# Reading an antibody interface on a nucleotidyltransferase domain

A glutamate projects from a helix of our target, with hydrophobic side chains and other acids for neighbours. The target is a polymerase beta nucleotidyltransferase domain-containing protein from Cytophagales, and the binder is an antibody Fv. What should an antibody offer such a surface? Every structure and outcome here comes from computation, and no affinity has been measured.

The target sequence: MTTQEQNTAIINYLMPYKPTKIGVFGSVARGENTNNSDLDLLINLGTPIDLFQFMEIWDDLEVLLNTKVDLVTENALKSSNQRVQKNINQDIVFIYEK

The starting design: VH: QVQLQESGPGLVKPSETLSLTCTVSGFPVSNAIWHWVRQAPGKGLEWLGVIYRGGITNYNTPFTSRLTISVDTSKNQFSLKLSSVTAADTAVYYCARFLIGGLLHWGQGTLVTVSS VL: EIVLTQSPDFQSVTPKEKVTITCRASQSVYANLHWYQQKPDQSPKLLIKHATTLASGIPSRFSGSGSGTDFTLTINSLEAEDAATYYCQQTYSSPYTFGQGTKLEIK

The two are predicted to dock like this:
């Protein structure tokens, strides 16, 4: 699956949840990824979701992309420590913004 | 190709525990989200509960005190236990896999009758 | 708990005609509404996911529409093999309830 195919699949899958932002960060965003690298995703959704829906979305993305995904919400990022916020914000590449 | 097969006793006495196993073929049981759904004879579908990867469960409200869903990775199975059954628990029981916005893979279903 | 109410409970339909089945949620489920077909003595089969997306291998005569509280399943040219019971299900909020079902028969 190419990077463009991967990004298109992510965006199409999330569209029912009315995403406002979808970003890739970490090794994939830096071009340092290997075949075994996780895909690090940040999302912000317009539809409210609970923990169970979050777990469903996370699992669906891993199946859809046939790779391990590390899924983070924008709210979880804002609640993390400043070092984590800085590291993610330095790397992030938005594949979708409203 | 993923295949699901329910198994267990077809007859359970009132007040006892209904115990069913879903055997998963073609896919590791640890790598998916698994549901149980039932259907009383001539009635509609009733969602019972789900087990997520990592073992977190979520059960339908009337069943929270009676229902246990668990995974056995060594046998590639997941299971349902429903305690203190009554005739109202007579139904066809389905195991199913949640995949990309829906219950895509279903077992064939197994009828469990609760009777003296 | 979110109640899903389907309409009608039963419908007898002439082949080749358009069929619509509705599902109304007691509160918004956004797009978290899915449709299933169940033939006698068979397991349910996923038709539509997330209100509008056709599941893989499902004929294009099936379509879904709606969001929020009001949803519709449409069969644009009914085939004899479409005689079945149809269920909606929401996965927005636990418990993930089903509608009561709509039975379609062929005249």
């Amino acid at each position: 699956m190419t990077t463009q195919e991967q990004n298109t699949a992510i965006i199409n899958y999330l569209m029912p949840y009315k995403p406002t932002k979808i970003g890739v960060f970490g090794s994939v965003a830096r071009g340092e990824n290997t075949n075994n690298s996780d895909l690090d995703l940040l999302i912000n959704l317009g539809t409210p979701i609970d923990l169970f829906q979050f777990m469903e979305i996370w699992d669906d993305l891993e199946v859809l992309l046939n790779t391990k995904v590390d899924l983070v919400t924008e709210n979880a990022l804002k609640s993390s420590n400043q070092r984590v916020q800085k590291n993610i914000n330095q790397d992030i590449v938005f594949i979708y913004e409203k | 190709q993923v295949q699901l097969q329910e198994s267990g006793p077809g007859l359970v006495k009132p007040s006892e525990t209904l115990s069913l196993t879903c055997t998963v073929s073609g896919f590791p049981v640890s790598n998916a989200i698994w549901h149980w759904v039932r259907q009383a004879p001539g009635k509609g579908l009733e969602w019972l509960g789900v087990i997520y990867r990592g073992g977190i469960t979520n059960y339908n409200t009337p069943f929270t005190s009676r229902l246990t869903i668990s995974v056995d990775t060594s046998k590639n199975q997941f299971s349902l236990k429903l305690s203190s059954v009554t005739a109202a628990d007579t139904a066809v029981y389905y195991c199913a896999r949640f995949l990309i916005g829906g219950l895509l893979h279903w077992g064939q279903g197994t009828l469990v009758t609760v009777s003296s | 708990e979110i109640v899903l109410t389907q309409s009608p409970d039963f419908q007898s339909v002439t082949p080749k005609e358009k069929v619509t089945i509705t599902c109304r949620a007691s509160q918004s489920v956004y797009a978290n509404l899915h449709w299933y077909q169940q033939k006698p003595d068979q397991s349910p089969k996923l038709l539509i996911k997330h209100a509008t997306t056709l599941a893989s291998g499902i004929p294009s005569r099936f379509s879904g529409s709606g969001s929020g509280t009001d949803f519709t399943l449409t069969i644009n040219s009914l085939e004899a093999e479409d005689a079945a019971t149809y269920y909606c299900q929401q996965t927005y909020s636990s418990p993930y309830t089903f509608g009561q079902g709509t039975k379609l028969e062929i005249k």

Antibody residues carry H: for the heavy chain or L: for the light, numbered sequentially along each chain. Residues without a prefix belong to the target.

Our glutamate is Glu56. In the starting model it accepts hydrogen bonds from H:Tyr52 and L:Tyr96, while H:Ile33 and H:Phe98 rest against it. Nearby, H:Arg53 pairs with Asp59 and Glu62, and CDR-H3 covers Tyr13, Asp60, Val63 and Leu64. The light chain also reaches Pro16, Tyr17, Thr47, Pro48 and Gln53. Each step alters the best design so far, which we call the reference, and is judged against it.

## 1. H:Ile33Gly

Should we expect H:Ile33Gly to boost binding? No, expect about the same, so the starting design remains the reference. In CDR-H1, the isoleucine lies against Glu56 and Asp59, whereas glycine only grazes Asp59. H:Gly101 also loses its backbone hydrogen bond to Asp60. New contacts may compensate: H:Arg53 meets Trp58, H:Ile56 meets Phe52, and the backbone of L:Thr91 bonds to Gln53.

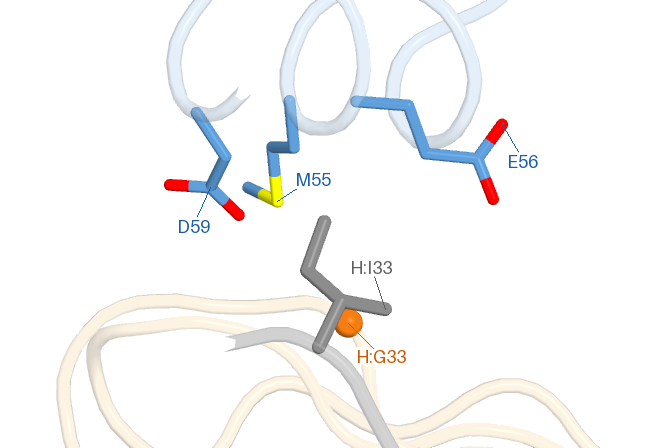
H:Ile33Gly, with the old residue in gray, the new one in orange, and target residues Met55, Glu56 and Asp59 in blue. Here and below, any dashes link polar atoms that lie close in one sampled model; only those that persist from model to model count as bonds in the text.

## 2. H:Leu99Thr and L:Tyr96Phe

Is binding gained or reduced with H:Leu99Thr and L:Tyr96Phe? Sharply reduced, in the prediction, and neither is kept. In the reference, H:Leu99 of CDR-H3 touches Val63, and L:Tyr96 of CDR-L3 hydrogen-bonds to Glu56. Threonine offers less hydrophobic surface, and phenylalanine lacks the bonding hydroxyl. Either loss could matter, but the variant has no reliable bound structure to inspect.

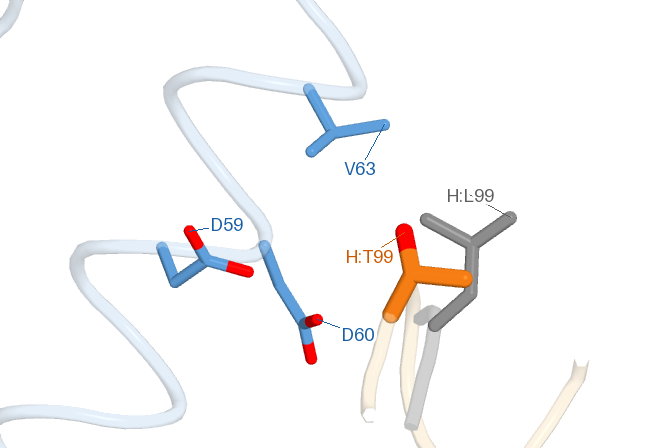
H:Leu99Thr beside target residues Asp59, Asp60 and Val63.

## 3. L:Tyr92Lys

Does L:Tyr92Lys disrupt the antibody's association with the target? No, association is predicted to improve, and this variant becomes the reference. The CDR-L3 tyrosine only skims Thr47, Pro48, Asp50 and Gln53, while lysine makes a hydrogen bond to Gln53. A flexible chain ending in a donor probably reaches that amide more easily than a rigid ring can.

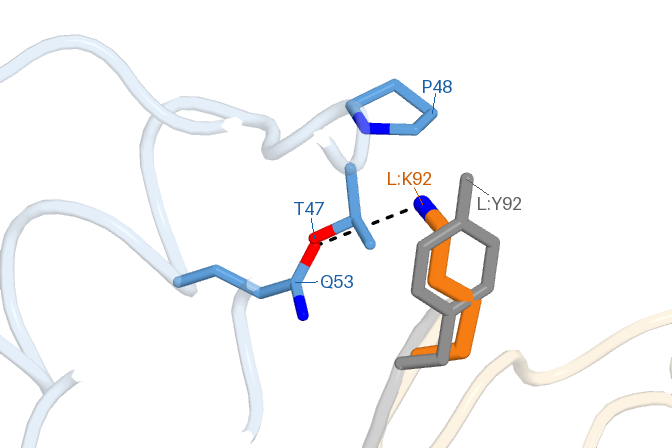
L:Tyr92Lys with Thr47, Pro48 and Gln53 of the target.

## 4. H:Ile33Val and L:Lys92Arg

Should H:Ile33Val with L:Lys92Arg be considered a gain-of-binding variant? No, it suffers a large predicted loss and is set aside. Valine shortens the side chain lying on Glu56 and Asp59, and arginine puts a broader group where lysine bonds to Gln53. Since glycine is tolerated at H:33, we might suspect the arginine. Yet neither replacement is tested alone, and the modelled complex is too uncertain to decide the matter.

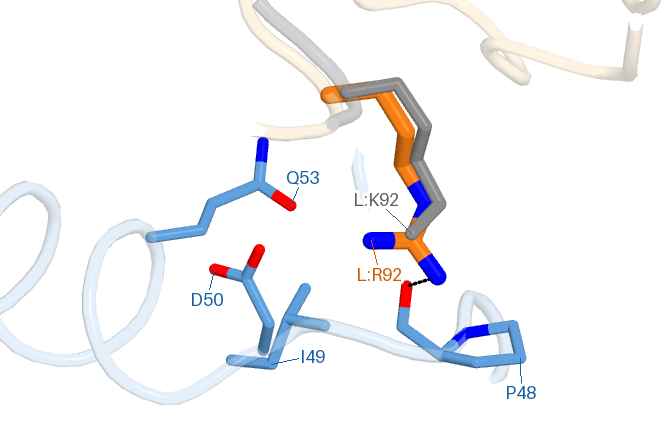
L:Lys92Arg near target residues Pro48, Ile49, Asp50 and Gln53.

## 5. H:Ile33His

Would you expect H:Ile33His to strengthen binding? The prediction is a steep decline, so isoleucine stays. Its contacts with Glu56 and Asp59 give way to a model in which the antibody has no dependable position. Recall that removing this side chain altogether makes little difference. The trouble therefore seems to be what histidine brings, perhaps a rigid, polar ring that fits the space poorly.

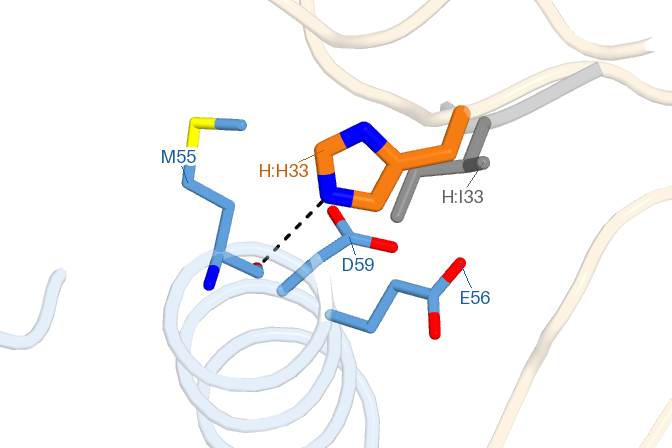
H:Ile33His next to the target's Met55, Glu56 and Asp59.

## 6. H:Gly101Lys

Do we gain or lose binding with H:Gly101Lys? We lose a great deal, by the computation, and glycine is retained. This CDR-H3 residue bonds to Asp60 through its backbone. A lysine near an aspartate sounds attractive, but the variant cannot be placed with confidence. The loop may need a backbone shape that glycine permits, or may have no room for a side chain.

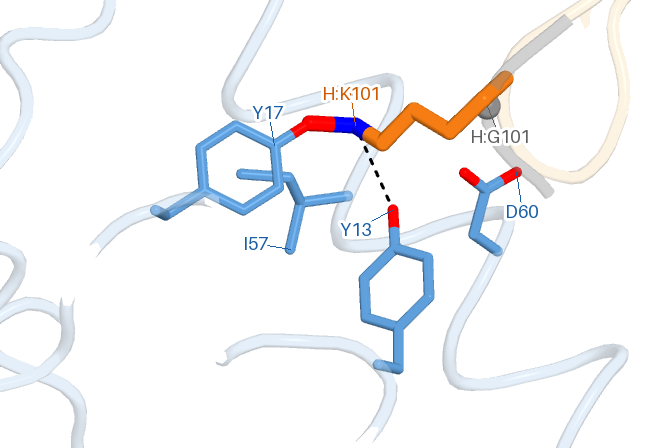
H:Gly101Lys among target residues Tyr13, Tyr17, Ile57 and Asp60.

## 7. H:Tyr52Arg

Does H:Tyr52Arg disrupt association? Yes, severe disruption is predicted, and the reference stands. In CDR-H2, the tyrosine lies against Phe52, Met55 and Glu56 while donating a hydrogen bond to that glutamate. Arginine could in principle pair with the acid, yet no convincing complex emerges. Complementary charge apparently cannot substitute for a fitted ring with a well-placed hydroxyl.

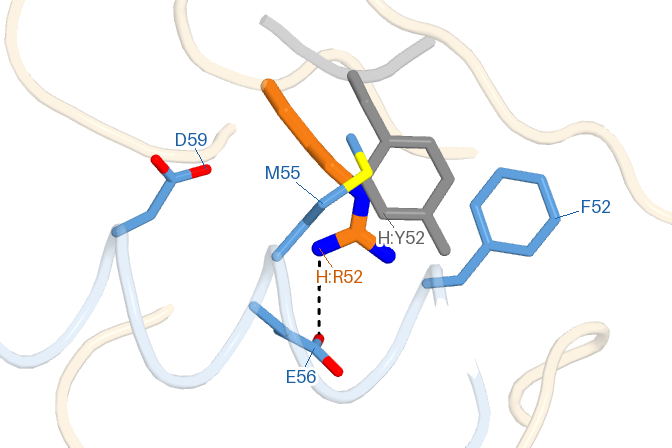
H:Tyr52Arg with target residues Phe52, Met55, Glu56 and Asp59.

## 8. H:Ile100Asp

Does H:Ile100Asp count as a gain-of-binding variant? No, its computed binding is far weaker, and it is dropped. The CDR-H3 isoleucine sits against Tyr13, Asp60 and Leu64, with its backbone bonded to Asp60. The variant's own arrangement is uncertain, but aspartate would plausibly remove hydrophobic contact and bring one negative charge up against another.

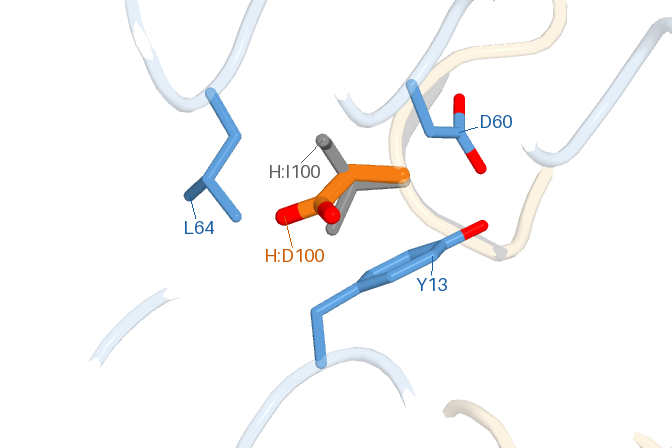
H:Ile100Asp laid onto the earlier design's pose, with target residues Tyr13, Asp60 and Leu64.

## 9. H:Ile100Leu

Should we expect a boost from H:Ile100Leu? Yes, stronger binding is predicted, and leucine joins L:Lys92 in the reference. It keeps the contacts with Tyr13 and Asp60, including the backbone hydrogen bond, but gives up Leu64. Meanwhile H:Arg53 settles against Asp59. The contacts alone do not clearly explain the gain, though moving the branch point away from the backbone may let the loop sit more comfortably.

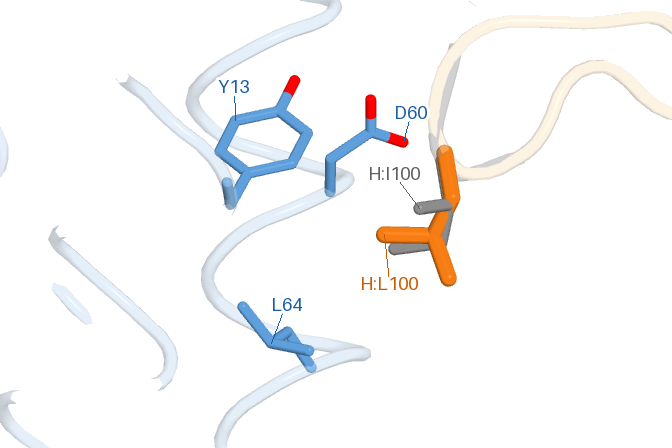
H:Ile100Leu beside Tyr13, Asp60 and Leu64 of the target.

## 10. H:Tyr52Val

Is binding gained or reduced with H:Tyr52Val? Reduced, according to the model, so tyrosine remains. Valine still touches Phe52 and Met55 but loses both the packing and the hydrogen bond with Glu56. Elsewhere, H:Ile56 trades Met55 for Phe52, H:Arg53 packs less closely against Asp59, and Gln53 bonds to the L:Thr91 backbone instead of L:Lys92. A small hydrophobic residue seems to do only part of the tyrosine's job.

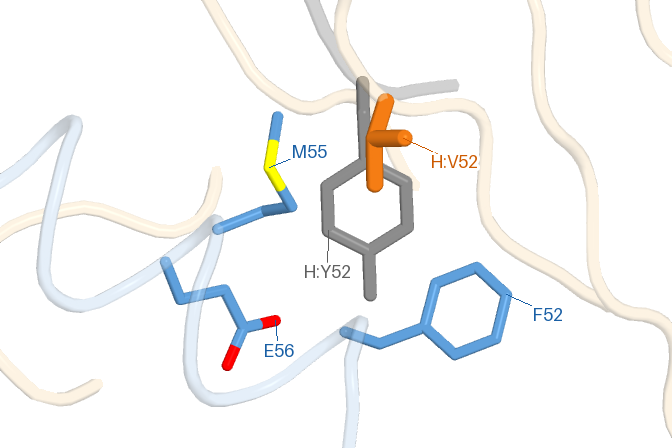
H:Tyr52Val facing target residues Phe52, Met55 and Glu56.

## 11. H:Leu100Lys

Does H:Leu100Lys interfere with association? Yes, the predicted damage is large, and leucine is kept. Leucine rests on Tyr13 and Asp60, whereas the lysine variant finds no trustworthy placement. Both charges have now fared badly at this position. Despite the nearby Asp60, the site appears to want a hydrophobic side chain, leaving the backbone to engage the acid.

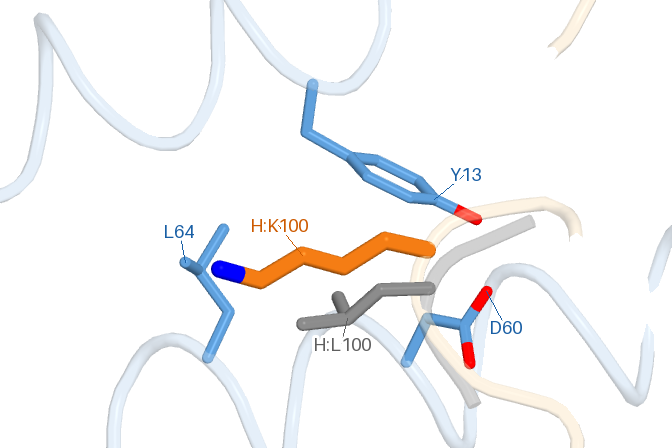
H:Leu100Lys with the target's Tyr13, Asp60 and Leu64.

## 12. H:Arg53Lys and L:Tyr96Arg

Should we call H:Arg53Lys with L:Tyr96Arg a gain-of-binding variant? Yes, the predicted gain is large, and both replacements enter the reference. In CDR-H2, lysine preserves the arginine's packing against Asp59 and its salt bridges to Asp59 and Glu62. L:Tyr96 by now only brushes Phe52 and Glu56, and arginine in its place forms a salt bridge with Glu56.

The backbone bond from H:Gly101 to Asp60, absent in the preceding reference, returns, while L:Lys92 loses its bond to Gln53. The new salt bridge is a tempting explanation, but the replacements arrive together, so the credit belongs to the pair.

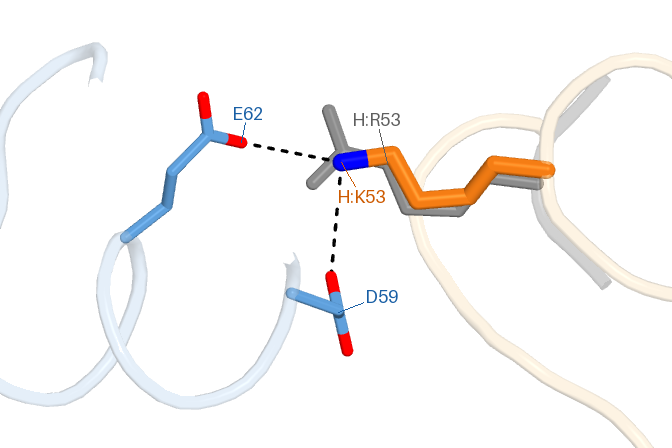
H:Arg53Lys alongside target residues Asp59 and Glu62.

## 13. H:Phe98Lys and H:Leu99Arg

Are H:Phe98Lys and H:Leu99Arg likely to boost binding? No, expect a decline, which leaves the reference unchanged. Lysine keeps the phenylalanine's contact with Glu56, adds a hydrogen bond to its backbone, and forms a salt bridge with Asp60. Arginine touches Val63 as leucine does. However, H:Leu100 shifts from Tyr13 to Val63 and Leu64. That shift, or the cost of stripping water from the new charges in CDR-H3, may outweigh the added bonds.

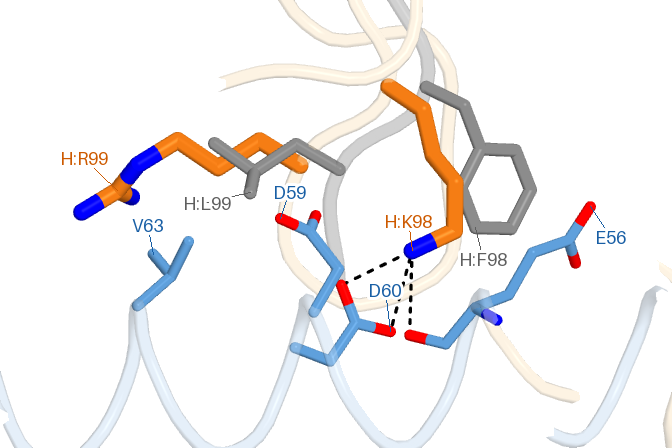
H:Phe98Lys and H:Leu99Arg with target residues Glu56, Asp59, Asp60 and Val63.

## 14. H:Asn58Tyr and L:Ala31Glu

Does binding rise or fall with H:Asn58Tyr and L:Ala31Glu? Neither: it is predicted to stay about level, and the pair is not carried forward. In CDR-H2, tyrosine meets Phe52 just as asparagine does. In CDR-L1, the alanine's faint contact with Pro16 gives way to a salt bridge between glutamate and Lys18. L:Lys92 also reaches Pro48, and L:Ser94 reaches Phe52. Why these additions bring no benefit is not evident from the contacts.

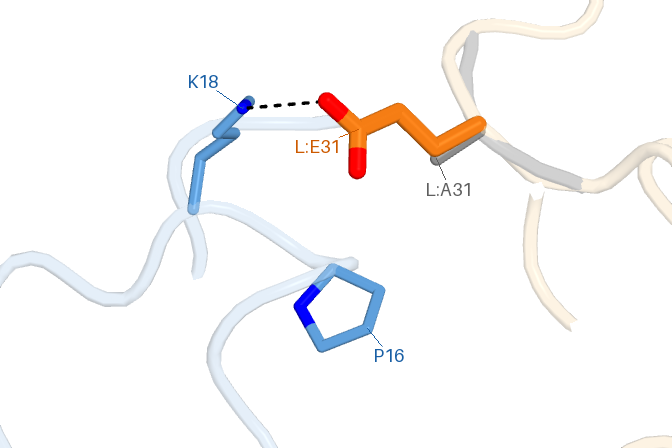
L:Ala31Glu near Pro16 and Lys18 of the target.

## 15. H:Tyr52Val and H:Asn58Tyr

Is association disrupted by H:Tyr52Val together with H:Asn58Tyr? Yes, it is modelled as weaker, and we keep neither. Phe52 is well covered, touching both new residues and gaining H:His35, H:Trp47 and H:Val50. But valine, though still on Met55, again abandons Glu56, and H:Leu100 leaves Tyr13. Read alongside step 10, this suggests that extra packing around Phe52 cannot replace the hold of H:Tyr52 on Glu56.

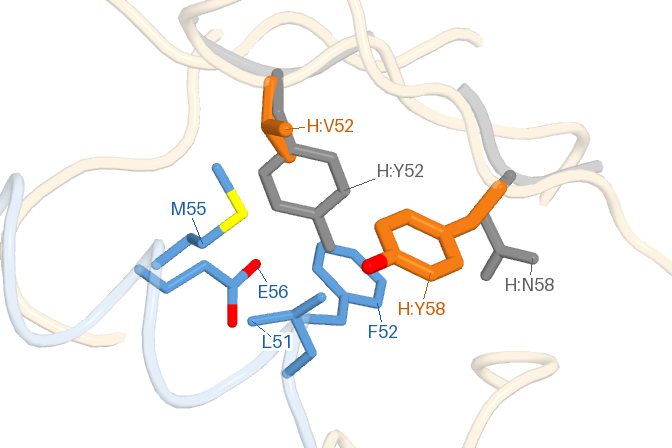
H:Tyr52Val and H:Asn58Tyr around target residues Leu51, Phe52, Met55 and Glu56.

## 16. L:Lys92Trp and L:Ser93Asn

Is L:Lys92Trp with L:Ser93Asn a gain-of-binding variant? No, predicted binding falls a long way, and the reference holds. Here the lysine only lightly touches Pro48, Asp50 and Gln53, while tryptophan lies against Pro48. At L:93, serine and asparagine alike scarcely reach Asp50. Such modest contact changes in CDR-L3 do not explain so large a loss, and we cannot assign it to either replacement.

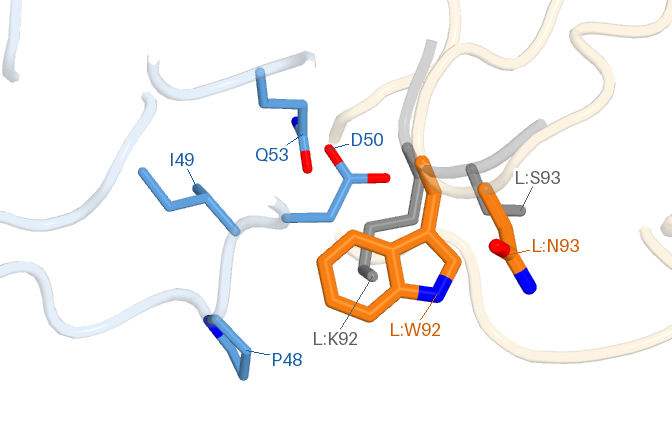
L:Lys92Trp and L:Ser93Asn beside the target's Pro48, Ile49, Asp50 and Gln53.

## 17. H:Asn31Asp

Should we expect H:Asn31Asp to improve binding? No, expect essentially no change, so asparagine stays. Either residue makes only glancing contact with Asp59. This CDR-H1 position is probably too peripheral for the added negative charge to matter.

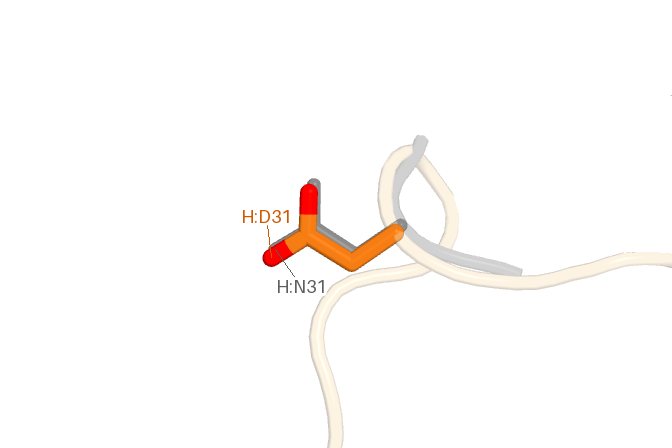
H:Asn31Asp, with no target residue close enough to be drawn.

## What this target asks of a binder

The best design is the reference established in step 12, carrying H:Arg53Lys, H:Ile100Leu, L:Tyr92Lys and L:Tyr96Arg. It is predicted to bind far better than the starting design, and its interface is modelled with confidence.

The final design: VH: QVQLQESGPGLVKPSETLSLTCTVSGFPVSNAIWHWVRQAPGKGLEWLGVIYKGGITNYNTPFTSRLTISVDTSKNQFSLKLSSVTAADTAVYYCARFLLGGLLHWGQGTLVTVSS VL: EIVLTQSPDFQSVTPKEKVTITCRASQSVYANLHWYQQKPDQSPKLLIKHATTLASGIPSRFSGSGSGTDFTLTINSLEAEDAATYYCQQTKSSPRTFGQGTKLEIK

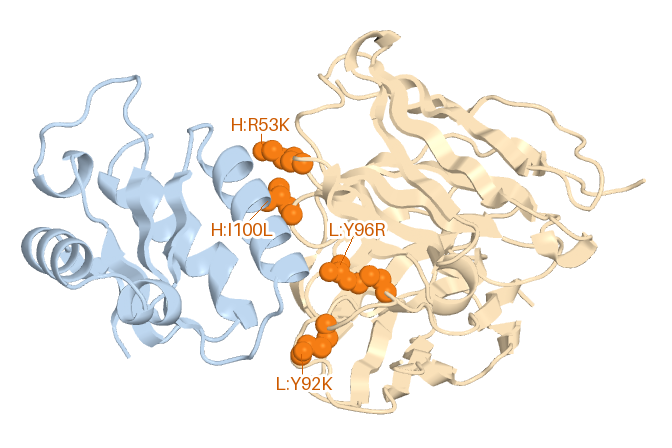
The whole final complex, with the target in pale blue, the binder in pale orange, and side chains that differ from the start as orange spheres.

The predictions favor positive charge at particular places along the acidic helix: L:Arg96 at Glu56 and H:Lys53 at Asp59 and Glu62, supported as a pair. They also favor tyrosine at H:52, covering Phe52 and Met55 while bonding to Glu56. In CDR-H3 they favor hydrophobic side chains, with H:Phe98 on Glu56, H:Leu99 on Val63 and H:Leu100 on Tyr13, followed by glycine at H:101, so that the backbone supplies the hydrogen bonds to Asp60.

On the light chain, lysine is the preferred residue among those tried at L:92, although its bond to Gln53 does not persist. L:Tyr30 against Thr47 and Pro48, L:Asn32 at Gln53, and L:His50 against Pro16 and Tyr17 also support the interface, but are never varied.

The predictions argue against aspartate or lysine at H:100, lysine at H:101, histidine at H:33, arginine or valine at H:52, and positive charges at H:98 and H:99 together. Even on this acidic surface, they favor a positive side chain only where it reaches an acid without displacing a residue that already fits.